Editing a minibinder against a bacterial ParE-like toxin domain

An arginine near the N-terminus, paired with a second on the same helix, marks the binding site on this bacterial ParE-like toxin domain-containing protein. A 63-residue minibinder was edited against it, each design being made from and compared with the best so far, the baseline. All structures and outcomes came from computational prediction, and none was confirmed by experiment.

Target sequence: MHYTTRRFWKCYDDLPPQVQETADQCYELLKADPSHPSLHFKKIGKKYWSVRAGLDYRALGVEVESGISWFWIGTHAEYDKLIGKL

Starting binder: MSFIYYLLLVDKIYGYNVIAKYDDEQLDELERLMEEYEKQGYSDEEIAKKLYDYIKNNMKPLP

In silico complex, binder last:
Amino acid sequence: MHYTTRRFWKCYDDLPPQVQETADQCYELLKADPSHPSLHFKKIGKKYWSVRAGLDYRALGVEVESGISWFWIGTHAEYDKLIGKL
Amino acid sequence: MSFIYYLLLVDKIYGYNVIAKYDDEQLDELERLMEEYEKQGYSDEEIAKKLYDYIKNNMKPLP
């Protein structure tokens, strides 16, 4: 099961409209075919997950009891800063 | 650094996953504290510790 937080949508609202559309398509693909190679849906550490939303953007989620709660979306550069120090 | 970075750092250092346990209003409160700590010039690790200590003393996680 996939959920999105208010903080995710705050990040989403700051994205360019074309990236927002890509993120929407990514979310539908994640629900329909989570193994699709373009998603790069993978676990980061113990409880975090990531997906690609196009070449230059990434989203982060955290495991909750009933699925994954997506709390952040941003540029690949910001993503590298976040996970590169973990 | 961004607020999310500090929450990930708290999890790494203290083994406590704040993002999964607290609601949006509580996270907003923590973000304001993080911004204040950054203004005061604390290091990344000091900010993570201060946020962790604040959470333990002042906040109740979601059930």
């Amino acid at each position: 099961m996939h959920y999105t937080t208010r903080r995710f949508w705050k990040c989403y609202d700051d994205l360019p409209p074309q990236v927002q559309e890509t993120a929407d398509q990514c979310y539908e693909l994640l629900k329909a075919d989570p193994s699709h190679p373009s998603l790069h849906f993978k676990k980061i550490g113990k409880k975090y997950w990531s997906v690609r939303a196009g070449l230059d953007y990434r989203a982060l989620g955290v495991e909750v009891e009933s699925g994954i709660s997506w709390f952040w979306i941003g540029t690949h550069a910001e993503y590298d800063k976040l996970i590169g120090k973990l | 650094m961004s607020f999310i970075y500090y929450l990930l750092l708290v999890d790494k250092i203290y083994g406590y996953n704040v993002i999964a346990k607290y609601d949006d209003e509580q996270l907003d409160e923590l973000e304001r504290l993080m911004e204040e700590y950054e203004k005061q010039g604390y290091s990344d690790e000091e900010i993570a510790k201060k946020l962790y200590d604040y959470i333990k003393n002042n906040m109740k996680p979601l059930p």

Initially, the binder's first helix lay against the target's Tyr48, Phe71, Leu82, Lys85 and Leu86. Its second helix presented acidic side chains to the target's Arg6 and Arg7.

The first design combined L8R, D11N and L27F, and predicted affinity fell sharply. No reliable pose emerged. In the first helix, Leu8 had nestled against the target's Tyr48, Leu82 and Leu86, probably a poor place for a charge, and Asp11 had hydrogen-bonded to Tyr48. Leu27 had only grazed the target's Arg7.

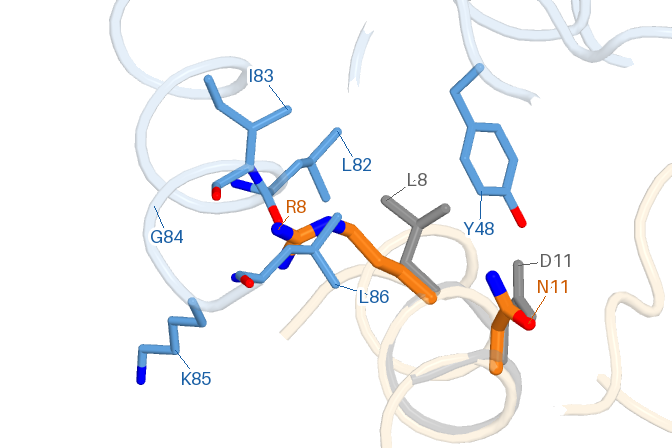
L8R and D11N, laid onto the earlier pose near the target's Tyr48, Leu82 and Leu86, with old side chains gray, new ones orange and target residues blue. Here and below, any dashes link polar atoms that lie close in one sampled model; the text goes by what most predictions agree on, which may be fewer bonds.

With F3Y, K12R and E25Q, computed binding went far down, again without a dependable pose. The binder's Phe3 had rested on the target's Arg7 and Lys12 on Leu86, while Glu25 had no stable partner. These contacts did not explain why such conservative edits cost so much.

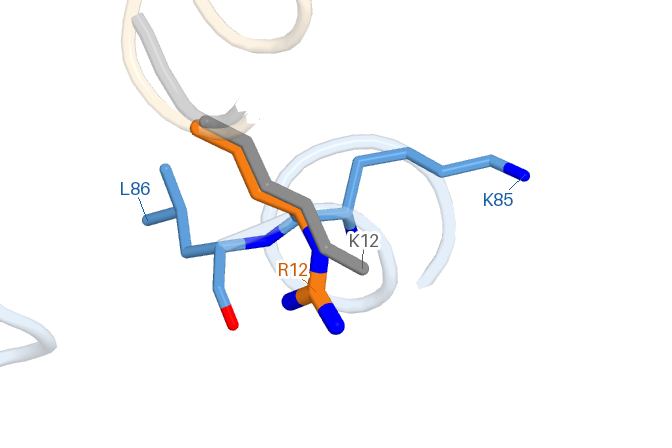
K12R beside the target's Lys85 and Leu86.

M1R, E25K and E31Y brought a steep fall in predicted affinity, and the binder could not be placed with certainty. Its Glu31 had formed a salt bridge with the target's Arg7, and Met1 had brushed Lys81. Trading acids for positive charge plausibly suited this basic surface badly.

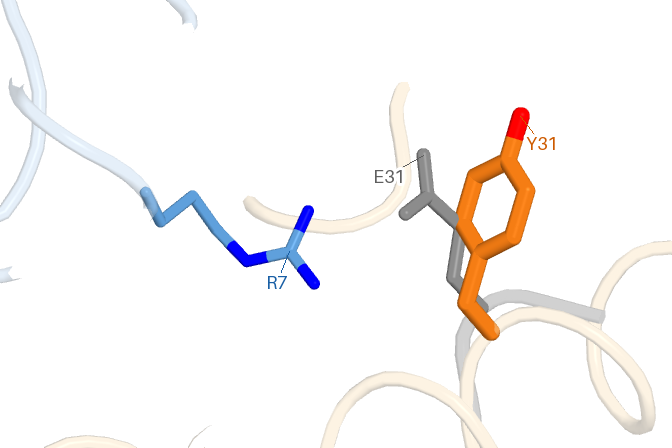
E31Y beside the target's Arg7.

Pairing L8S with E31Y sent computed binding far down. The pose was uncertain, but serine would leave much of Leu8's hydrophobic seat empty, and tyrosine could not replace Glu31's charge. Either loss may have sufficed.

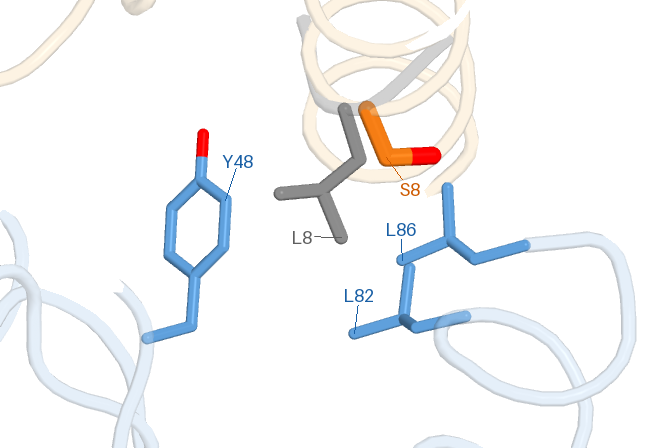
L8S, laid onto the earlier pose near the target's Tyr48, Leu82 and Leu86.

For L8S, I19Q and E25I, predicted affinity fell heavily, with no trustworthy pose. Besides shrinking Leu8, this design made a polar residue of the binder's loop Ile19, which had leaned on the target's Phe71. Too little nonpolar surface may have remained there.

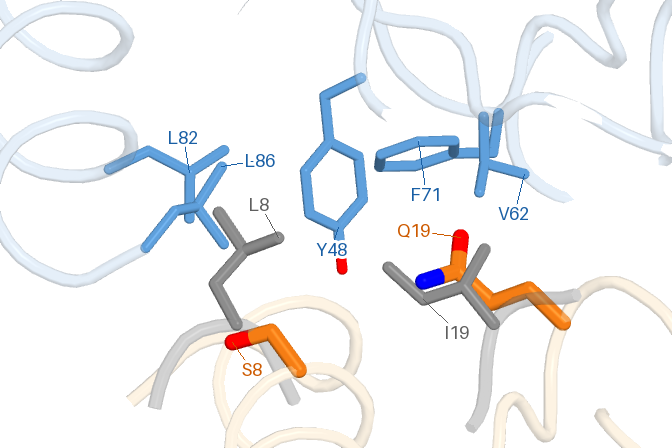
I19Q and L8S with the target's Tyr48, Val62, Phe71, Leu82 and Leu86.

M1E, L8Y and K12D drove computed binding far down and left the placement unresolved. Tyrosine may have fitted Leu8's seat poorly, and aspartate lacked the long chain that Lys12 had laid against the target's Leu86.

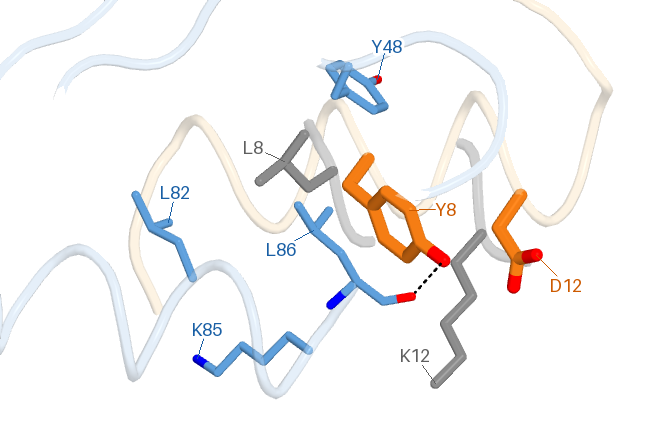
L8Y and K12D with the target's Tyr48, Leu82, Lys85 and Leu86.

With N17P and E25D, predicted affinity rose. In the binder's loop, Asn17's hydrogen bond to the target's Tyr48 gave way to proline resting on Lys47, and Ile19 reached Val62. In the second helix, Asp25 formed a salt bridge with the target's Arg6 that Glu25 had not, while Asp24 exchanged its own bridge for a hydrogen bond to that arginine's backbone. A stiffer loop or a better-placed acid could have been responsible, and both edits entered the baseline.

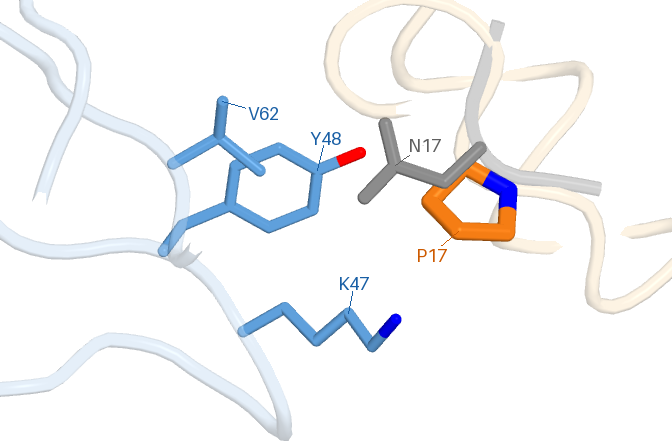
N17P with the target's Lys47, Tyr48 and Val62.

F3Q, K12L and D24H lowered computed binding greatly. Gln3 hydrogen-bonded to the target's Arg7 where phenylalanine had packed, and Leu12 still touched Leu86 but lost lysine's bond to its backbone. His24 lay against the target's Thr5, without aspartate's hold on Arg6. The binder's salt bridges from Asp28 to Arg6 and Glu31 to Arg7 also vanished, suggesting a wider disturbance of the acidic face.

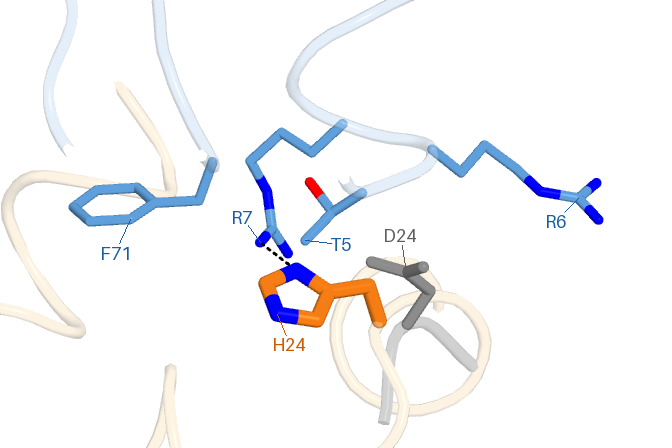
D24H with the target's Thr5, Arg6, Arg7 and Phe71.

After M1Q, Y5W and E38K, computed binding went up. Tyr5 in the first helix had touched the target's Lys85, whereas tryptophan spread across Lys81, Leu82 and Lys85, and the binder's Leu8 regained Leu82. Gln1 gave up methionine's packing on Lys85, Lys38 had no stable partner, and Lys12 left the target's Leu86. The broad ring, covering leucine and the nonpolar stems of lysines, was the likeliest contributor, though never tested alone. All three edits were carried forward.

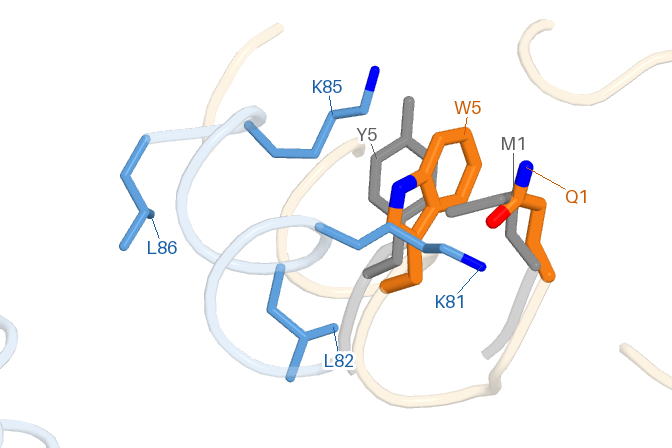
Y5W and M1Q with the target's Lys81, Leu82, Lys85 and Leu86.

K21M, E36K and I55A raised predicted affinity. These positions, in the binder's loop, second helix and third helix, had no lasting target contact before or after, so the interface offered no explanation. This design became the baseline.

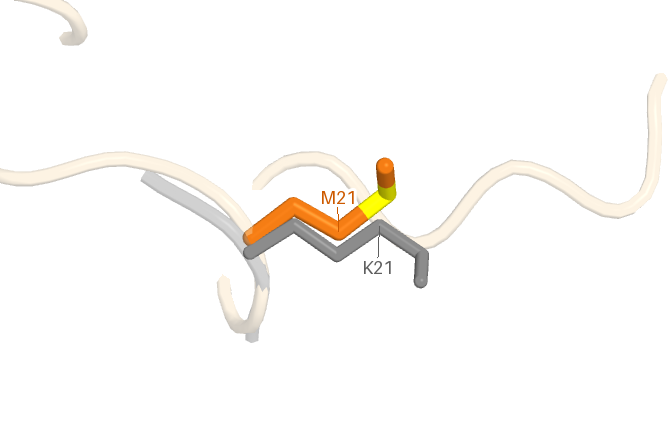
K21M, with no target residue close enough to be drawn.

With I4L, L9Q and E31R, predicted affinity fell a long way. Leu4 kept isoleucine's contacts with the target's Arg7 and Phe71 but exchanged Leu82 for Trp72, while Gln9, like leucine, lay on Lys85. Arg31 put a positive charge beside the target's Arg7 in place of a salt bridge, making repulsion a likely contributor.

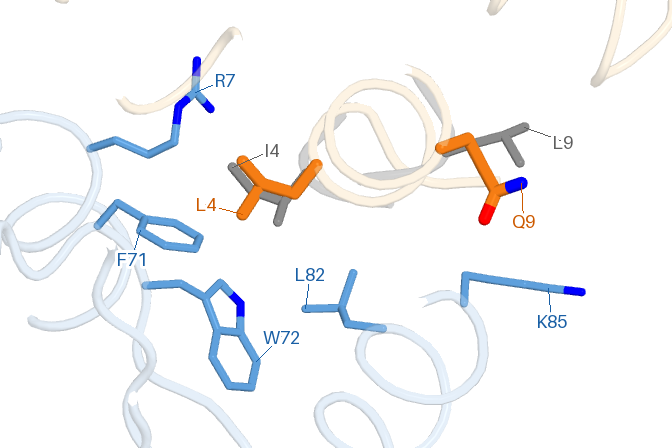
I4L and L9Q with the target's Arg7, Phe71, Trp72, Leu82 and Lys85.

L9F and D24M took computed binding far down. Phe9 preserved the contact with the target's Lys85. Met24 still lay against Arg6 but without Asp24's hydrogen bonds, and the binder's Pro17 left the target's Lys47. Packing alone seemed a poor substitute for aspartate's polar contacts.

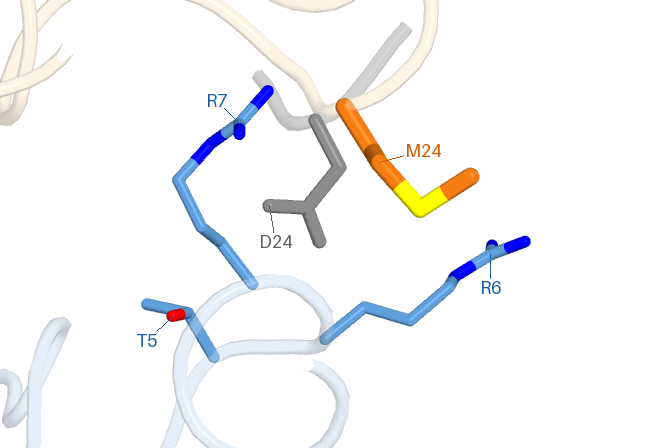
D24M with the target's Thr5, Arg6 and Arg7.

Under L8I and D25P, predicted affinity fell. Leu8 had reached the target's Tyr48, Leu82, Lys85 and Leu86, but isoleucine, branching nearer the backbone, kept only Leu82. The binder's Trp5, Leu9 and Lys12 also lost Lys85, and Pro25 gave up the salt bridge to Arg6. Both helices thus lost contacts, and either loss could have mattered.

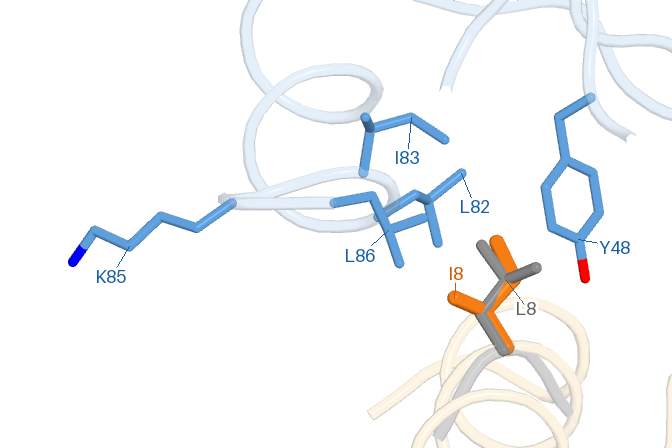
L8I with the target's Tyr48, Leu82, Ile83, Lys85 and Leu86.

D23S, E35K and E45D left computed binding about the same. Neither old nor new side chains engaged the target consistently, and the baseline stood.

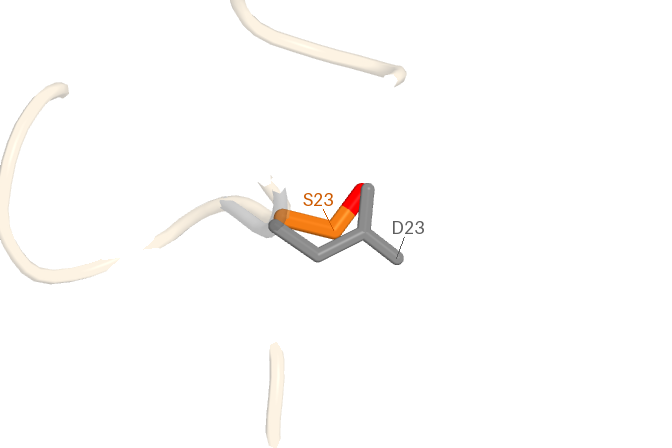
D23S, with no target residue near enough to be drawn.

I4W and D28W produced a large fall in predicted affinity. Trp4 added the target's Trp72 to isoleucine's contacts, but Trp28 merely lay on Arg7, where aspartate had bridged both arginines. The binder's Asp11 lost a salt bridge to Lys47, and its Leu9 and Lys12 lost Lys85. Extra bulk apparently did not compensate for lost charge pairing.

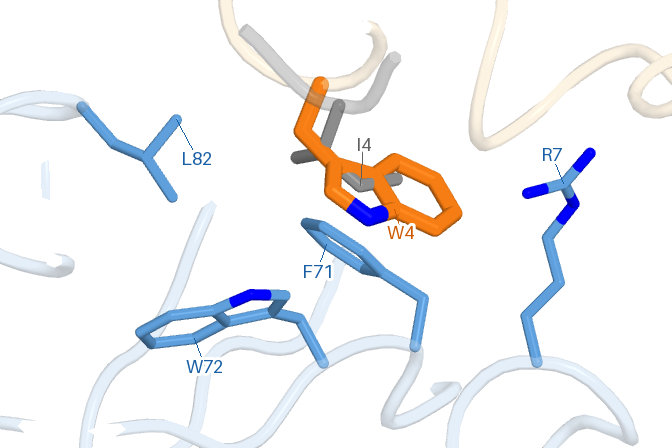
I4W with the target's Arg7, Phe71, Trp72 and Leu82.

With S2I, D24K and D25F, computed binding went steeply down, and no credible pose remained. Ser2 had only skimmed the target's Glu78 and Leu82, but both aspartates had held Arg6. Removing them and setting lysine near that arginine probably undermined the pairing.

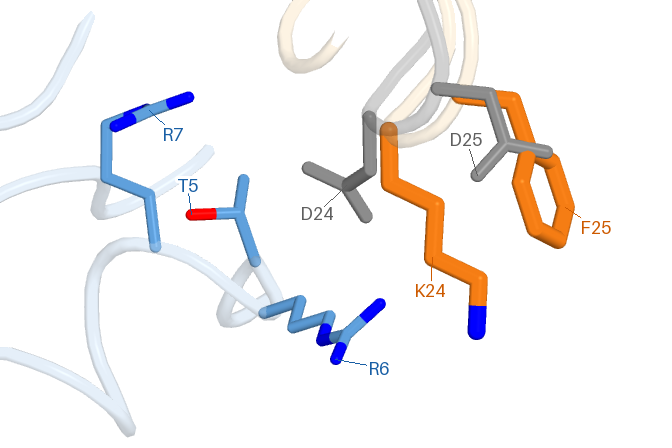
D24K and D25F with the target's Thr5, Arg6 and Arg7.

Y16E, E45D and D53N left predicted affinity essentially unchanged. None of these binder positions held the target before or after, although Asp24 lost its hydrogen bond to Arg6's backbone. The edits were not retained.

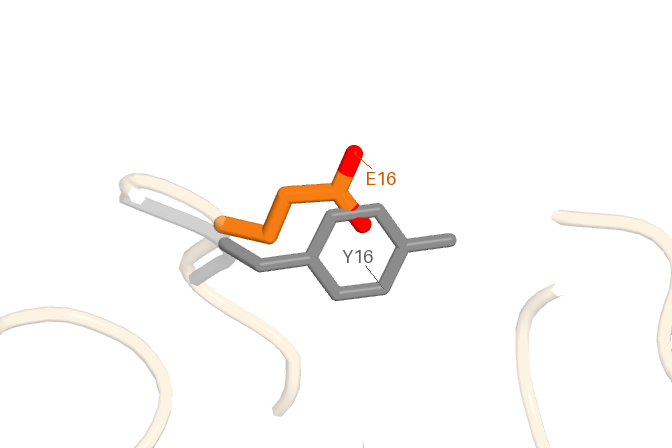
Y16E, with no target residue close enough to be drawn.

The best design overall carried M1Q, Y5W, N17P, K21M, E25D, E36K, E38K and I55A. Its interface was modelled with confidence, and its predicted affinity stood far above that of the starting binder.

Final binder: QSFIWYLLLVDKIYGYPVIAMYDDDQLDELERLMEKYKKQGYSDEEIAKKLYDYAKNNMKPLP

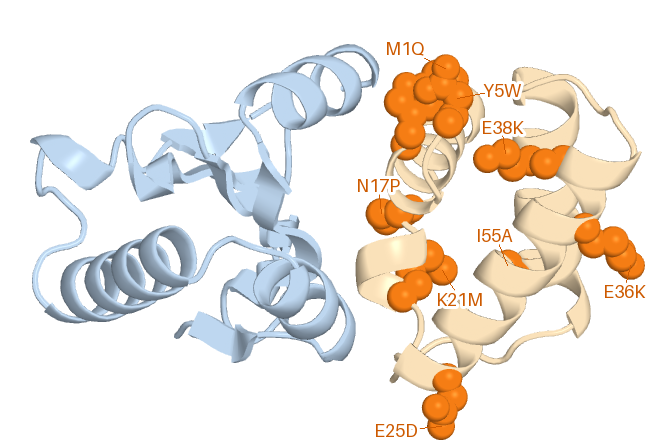
The final complex, with the target pale blue, the binder pale orange and side chains differing from the start as orange spheres.

Because edits always came in groups, preferences at single positions remained inferences. The predictions favored an acidic second helix, with the binder's Asp24 hydrogen-bonding to the target's Arg6, and Asp25, Asp28 and Glu31 pairing with Arg6, Arg7 or both. In the first helix they favored Phe3 on the target's Arg7, Ile4 on Phe71 and Leu82, a broad aromatic at position 5 across Lys81, Leu82 and Lys85, and leucine at position 8 between Tyr48 and Leu86. The binder's Asp11 supplied polar contacts to Lys47 and Tyr48, while its nonpolar Pro17, Ile19 and Ala20 met Lys47, Phe71 and Val62, respectively. The predictions disfavored designs that replaced Leu8 or Ile4, even with an isomer, or that exchanged the arginine-facing acids for neutral or positive side chains.